Side-chain chemistry of a nanobody against RidA

This site on the enamine deaminase RidA from Betaproteobacteria poses a mixed chemical problem. Hydrophobic side chains lie among lysines and glutamates on helices and loops, so a binder has to cover greasy surface without stranding charges away from water. Every structure and binding outcome here comes from prediction, and none is measured.

Target sequence: MKNVRITVYNHYVRVDQPKSLIFVSGQLARDDDGKMVGVGSMLEQTRQCLRNIEKSLVAAGASLSDVVWTTVYTVDMREFKQIVAAREEFFKDNLPTSTMVEVNHLSEPGLLVEIQAVAAI

Starting nanobody: QLQLVESGGGLVQAGGSLRLSCTASGSIFWAGWFRQGPGKEREFVAYITYTGGRTYYADSVKGRFTISRDNAKNTLYLQMNSLKSEDTAVYYCAAADLSYDDDYVWGKGTRVTVSS

This is the structural model for those sequences.
């Protein structure tokens, strides 16, 4: 794709004098009962991580549009397109900065992805 | 392997409109349209991200062409308005399979001829 630059993250986000910084712990593909969801599906597990992040942000008085920084940990970088697709569903116009890295294991066998986020309001 | 089939090409008068479709055999990630005019190299036309939230256009088609997608139907669209003779080309769709770590694949193309 010649001369077309496509990104699903911002190269930087500048925050001047925020009232609050909200640090969301790494979220895993678990529902409200703590049960793993999306077994075998990177797409569904990433969706659940993002739903969990959104829930935490709402509880802290913020929204996904306030997220400025994410870090994605995955056990299988070969499925990165499913992670990116899920992120497109949740982050629209106000894209956070992002790092994505592959790790050997997450905290339980069957977990495929973990996402940490920081928001500023 | 992902397979892409374009349709909707044909003969149209200048100033007219045409809608191209590209149906995929499976779920597609990011996708786009390209074209090759007589005696020319293949060139970029338009590109769309997975949700359709971001789109990109070649300068020569901005404001006249609109790329869109329907993920439930695994289909990519190109609405072409205000067609000009220089839009005459074989139009190709290209897409990456959402589920596999492989390169973009191409359709076989659909011919668009714009008569004066």

Residues are numbered sequentially along each chain, and mutations are always in the binder. Each candidate is built from and compared with the reference, the best design so far.

Q: What does Y100G do?

A: It gives a predicted gain and becomes the reference. Both tyrosine and glycine hydrogen-bond to target K81 through the backbone. The ring appears dispensable, and glycine may let the loop settle more easily, though the unchanged contact does not explain the gain.

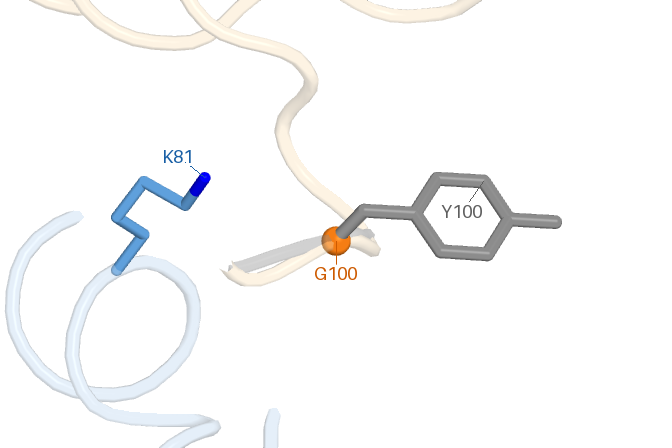
Y100G beside target K81, with the old side chain gray, the new orange and target residues blue. Dashes in these pictures mark polar contacts in a single prediction; some don't hold up in repeat predictions, and the text doesn't count them.

Q: How does T51K fare?

A: The predicted loss is large, so threonine stays. It packs against target E88 and E89 and hydrogen-bonds to E88, whereas the lysine candidate has no reliable placement. Despite its complementary charge, lysine may be too long here.

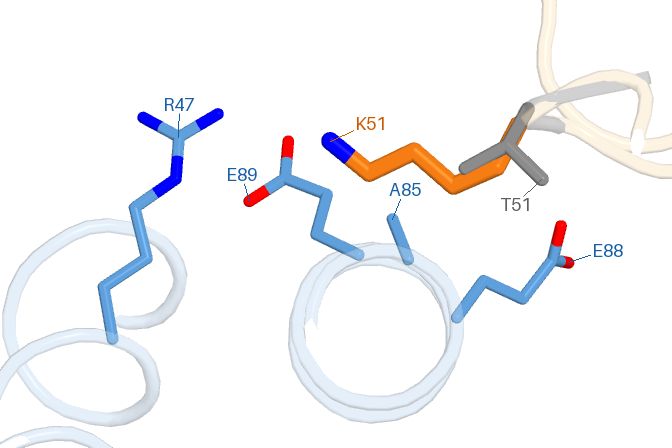
T51K overlaid on the reference pose, near target E88 and E89.

Q: What follows from pairing W30N with R54Y?

A: The pair is predicted to be deleterious and is dropped. Binder W30 covers target I6, V8 and V84 and hydrogen-bonds to E88, while asparagine holds no lasting contact. Position 54 touches target L95 either way. This points toward W30N as the cause without isolating it.

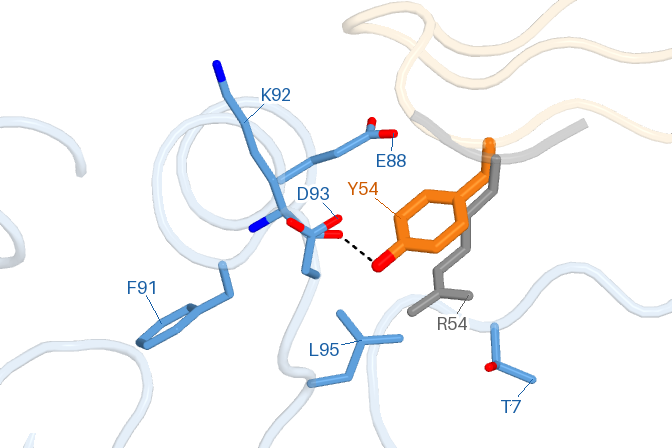
R54Y with target T7, K92 and L95.

Q: And W30K on its own?

A: It is predicted to be strongly deleterious, and no convincing complex forms. Lysine could in principle pair with target E88, but it probably brings a charge onto the hydrophobic patch that tryptophan covers.

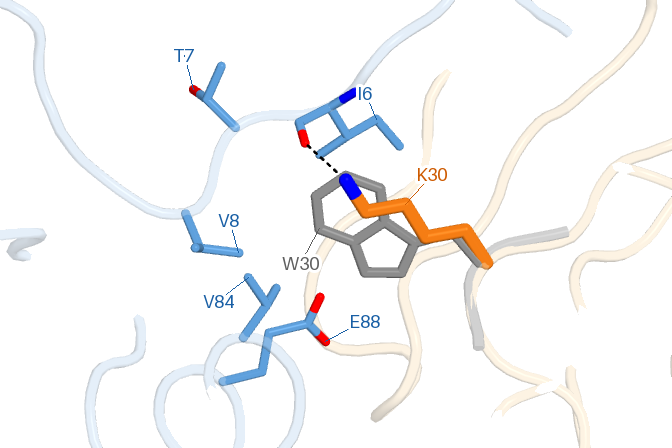
W30K among target I6, V8, V84 and E88.

Q: What happens with Y50D?

A: A large predicted loss rules it out. Tyrosine rests on target A85 and makes a backbone hydrogen bond to E88; with aspartate, the docking becomes uncertain. Lost packing and repulsion from nearby target glutamates are plausible causes.

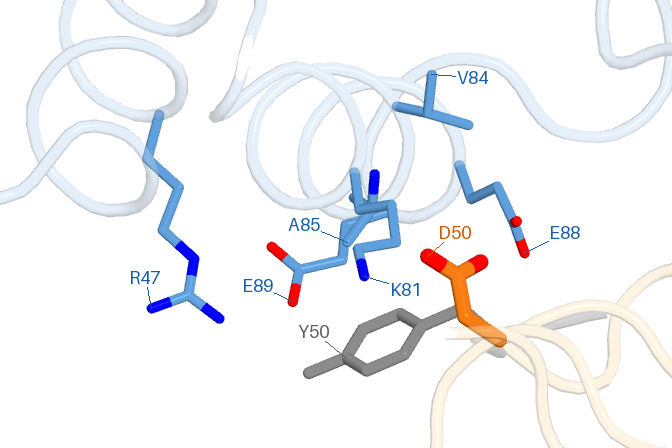
Y50D overlaid on the reference pose, near target A85, E88 and E89.

Q: How does S99Y compare?

A: It is predicted to be beneficial and is carried forward. Serine only grazes target E79 and Q82, whereas tyrosine packs against Q82. The added surface seems to outweigh a contact lost elsewhere, between binder Y47 and target M1.

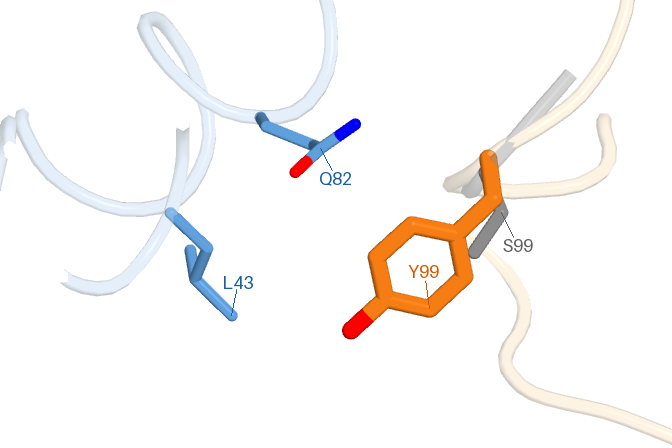
S99Y with target L43 and Q82.

Q: What about Y50R together with R54L?

A: They bring a large predicted loss and are discarded. In the reference, binder Y50 lies on target A85, and binder R54 touches target L95 and hydrogen-bonds to the K92 backbone. The candidate cannot be placed reliably, and either the missing ring or the missing donor at 54 could be responsible.

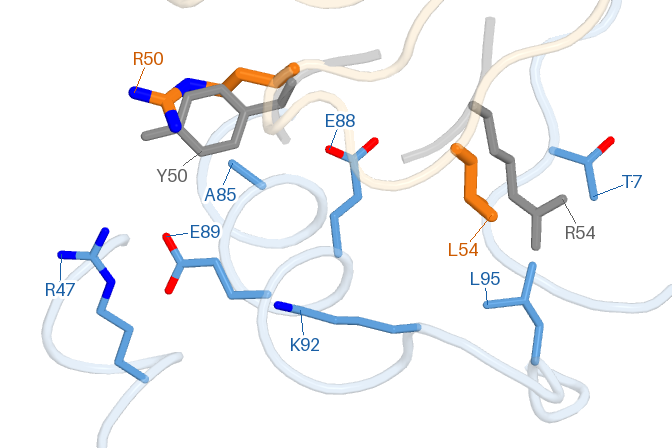
Y50R and R54L with target A85, E88, K92 and L95.

Q: What is the effect of F29D?

A: This mutation is predicted to be highly deleterious. Phenylalanine lies across target K81, V84 and A85, and the aspartate candidate finds no dependable pose. That stretch of helix apparently needs nonpolar cover more than a countercharge for its lysine.

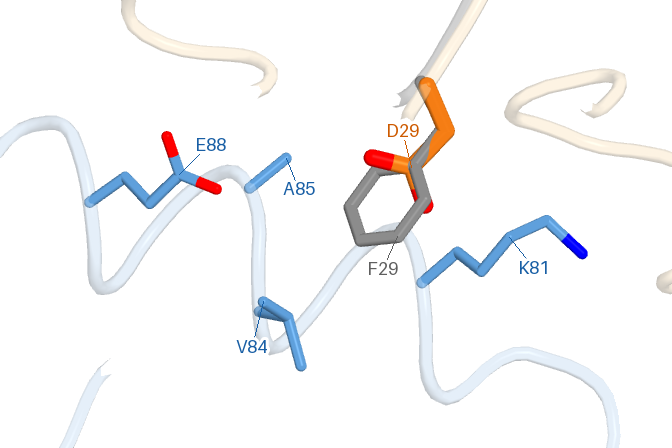
F29D overlaid on the reference pose, near target K81, V84 and A85.

Q: How do Y47R and L98P fare together?

A: The result is a large predicted loss, and the reference stands. Binder Y47 normally meets target I6, and binder L98 meets target K81 and Q82, but the new complex is poorly defined. Arginine may bury a charge and proline may distort the loop; their effects cannot be separated.

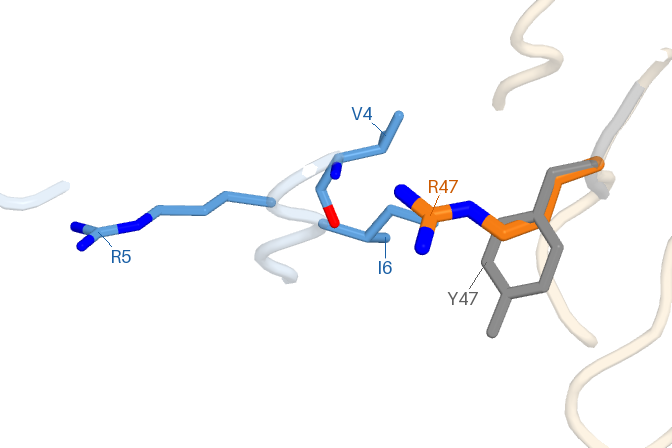
Y47R overlaid on the reference pose, near target V4, R5 and I6.

Q: What comes of Y47L with D101N?

A: The pair is predicted to be neutral and is not kept. Leucine reaches target M1 and V4 as well as I6, while asparagine preserves the backbone hydrogen bond to target K81. Touching more residues does not necessarily improve a design.

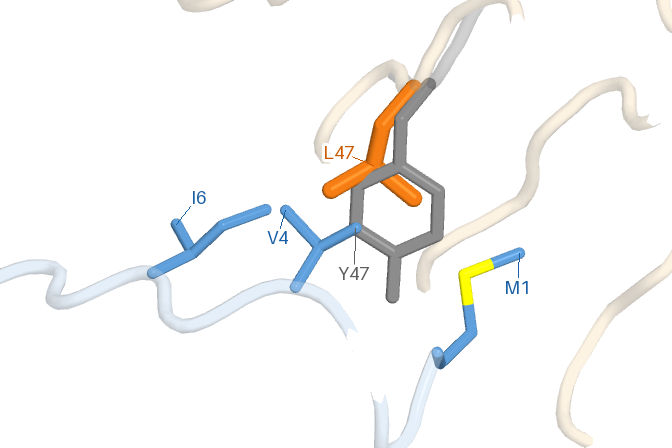
Y47L with target M1, V4 and I6.

Q: And Y47I with T49G?

A: Together they yield a predicted gain, and both enter the reference. Isoleucine extends the packing from target I6 to M1 and V4, while glycine gives up threonine's hydrogen bond to target E88 and only brushes the surface.

Neighbors shift too. Binder R54 and Y56 gain hydrogen bonds to target T7, and R54 now touches target I6. Binder T51 loses its bonds to target E88, and binder W30 leaves target V8. The smaller residues may let this face settle toward the target's N-terminal segment, but neither earns the credit alone.

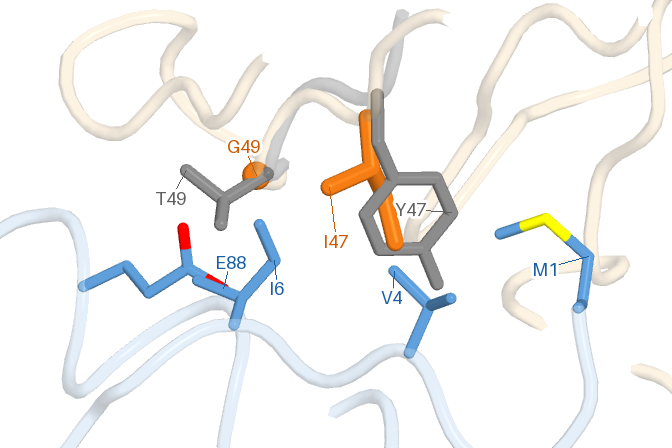
Y47I and T49G with target M1, V4, I6 and E88.

Q: What does W30A do?

A: It causes a large predicted loss. Alanine keeps neither tryptophan's packing on target I6 and V84 nor its hydrogen bond to E88, presumably because it is too short. Binder T51 regains its bonds to target E88, but those to target T7 disappear.

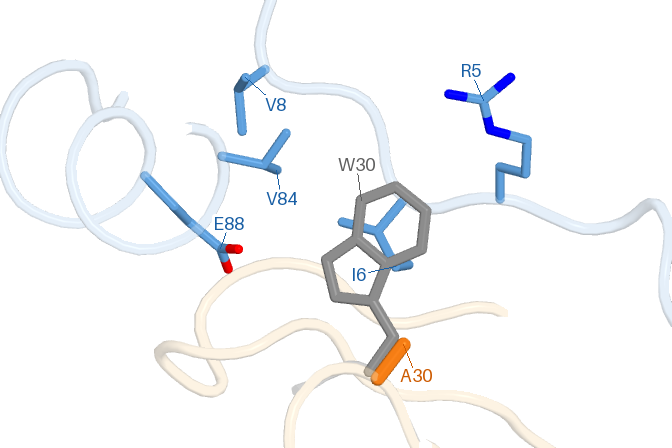
W30A among target I6, V84 and E88.

Q: How does G32R turn out?

A: It is predicted to be strongly deleterious, so glycine remains. That glycine barely reaches target M1, yet arginine leaves the binder without a credible pose. There may be no room for a long, charged side chain.

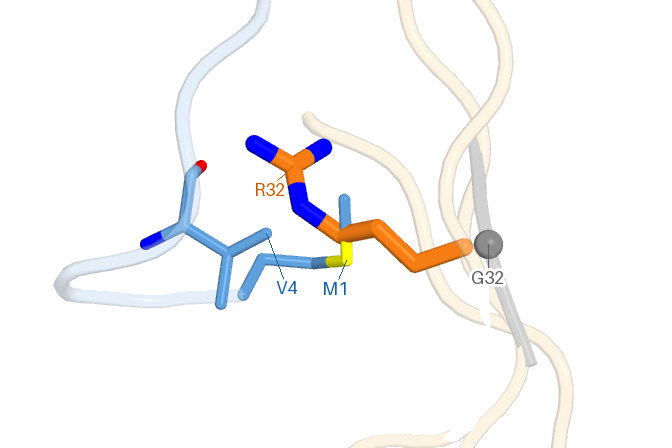
G32R overlaid on the reference pose, near target M1 and V4.

Q: What happens when G49Q accompanies R54L?

A: A large predicted loss follows, and neither is retained. Binder R54 packs against target I6 and L95 and hydrogen-bonds to the backbones of T7, F91 and K92. Leucine cannot supply those bonds, and glutamine may crowd position 49. With no reliable pose, both explanations remain tentative.

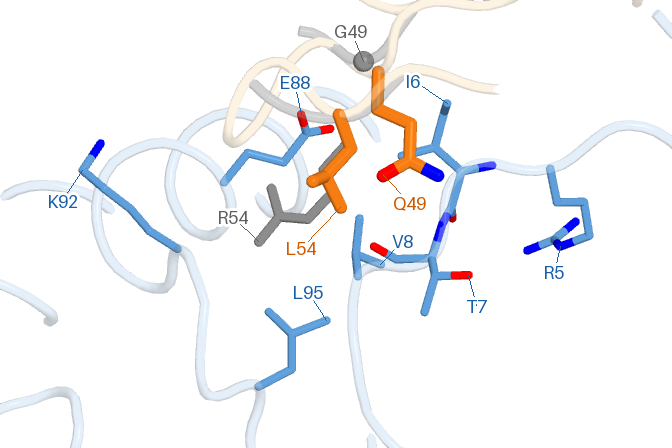
G49Q and R54L overlaid on the reference pose, near target I6, T7, E88 and K92.

Q: What about W30Q?

A: It is predicted to be neutral, and the reference keeps tryptophan. Glutamine still touches target I6 and hydrogen-bonds to E88. It adds a bond to the I6 backbone, although the V84 contact and the binder's bonds to target T7 go. An uncharged donor with enough reach can apparently stand in for the ring.

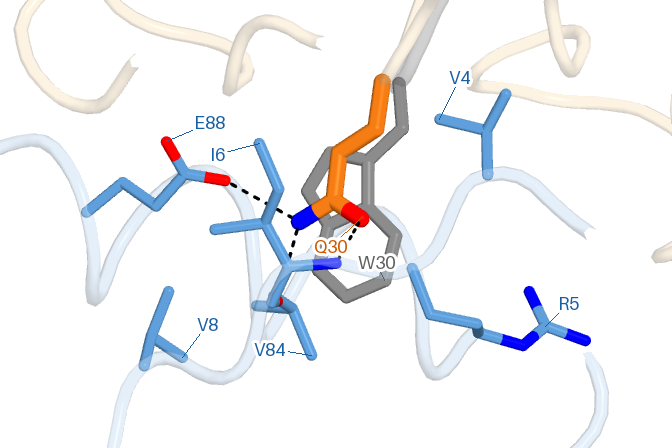
W30Q among target I6, V84 and E88.

Q: How does F29W with D101Y compare?

A: This combination shows a predicted loss and is set aside. Tryptophan trades target A85 for F80 and bonds to the K81 backbone. Tyrosine at 101 touches target R78 but loses aspartate's backbone hydrogen bond to K81. The bonds to target T7 also vanish, suggesting a shift that either mutation could cause.

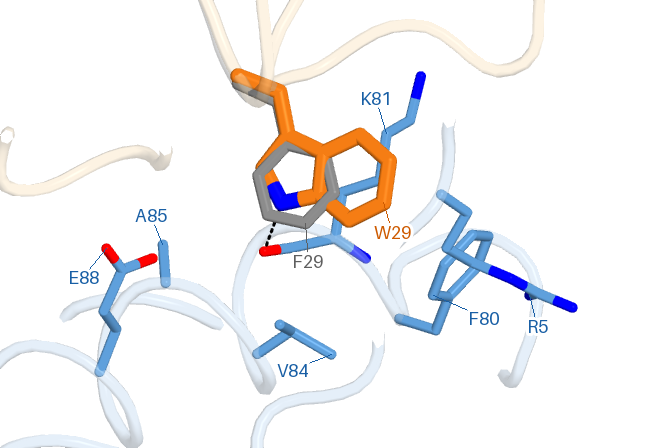
F29W with target F80, K81, V84 and A85.

Q: What results from Y56I plus Y104F?

A: The prediction is essentially unchanged, as is the reference. Isoleucine gives up tyrosine's hydrogen bonds to target T7 but packs against V4 as well as I6, while position 104 loses contact with target M1. The new packing may offset those losses.

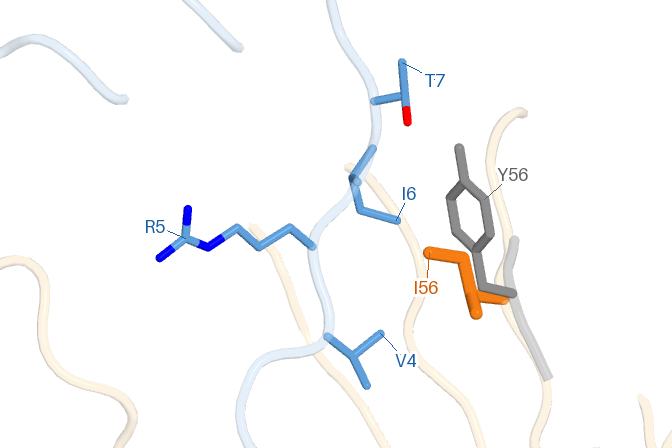
Y56I with target V4, I6 and T7.

Q: What is the outcome of T51A?

A: It is predicted to be neutral and is not adopted. Alanine keeps the packing on target E88 and E89 and adds a backbone hydrogen bond to E88. Threonine's hydroxyl therefore seems unnecessary in this reference.

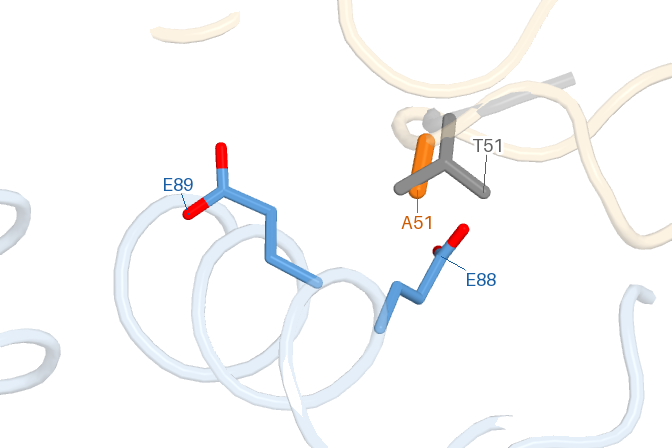
T51A beside target E88 and E89.

Q: How does G53Y fare?

A: It delivers a predicted gain and is kept. Glycine has no stable contact, whereas tyrosine packs against target K92 and D93 and hydrogen-bonds to D93. It probably helps by extending the interface along this loop.

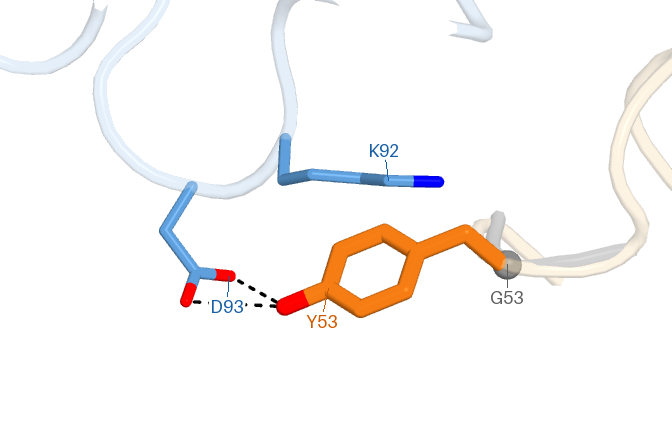
G53Y beside target K92 and D93.

The best design overall carries Y47I, T49G, G53Y, S99Y and Y100G. It shows a large predicted gain over the start, with a confidently modelled interface.

Final sequence: QLQLVESGGGLVQAGGSLRLSCTASGSIFWAGWFRQGPGKEREFVAIIGYTGYRTYYADSVKGRFTISRDNAKNTLYLQMNSLKSEDTAVYYCAAADLYGDDDYVWGKGTRVTVSS

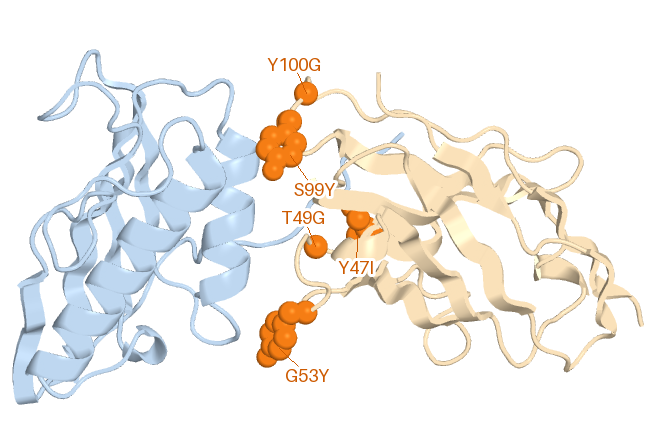
The final complex, with the target pale blue, the binder pale orange and side chains that differ from the start as orange spheres.

The predictions favor aromatic cover of the target helix, with binder F29 over target K81, V84 and A85, and binder Y50 over target A85 and E89. Binder position 30 needs to span target I6 and E88 with an uncharged hydrogen-bond donor, either tryptophan or glutamine. Arginine at 54 links two target loops through their backbones, although it is never tested alone.

Around this core, the models favor isoleucine at binder position 47 together with glycine at 49, a small residue at 51 and glycine at 100, whose loop holds target K81 through backbone hydrogen bonds. Tyrosines at 53 and 99 add contacts at the edges. The mutations to avoid are aspartate at 29 or 50, lysine at 30 or 51, arginine at 32 and alanine at 30. Charged as this target is, the predictions favor close packing and well-placed hydrogen bonds over added countercharges.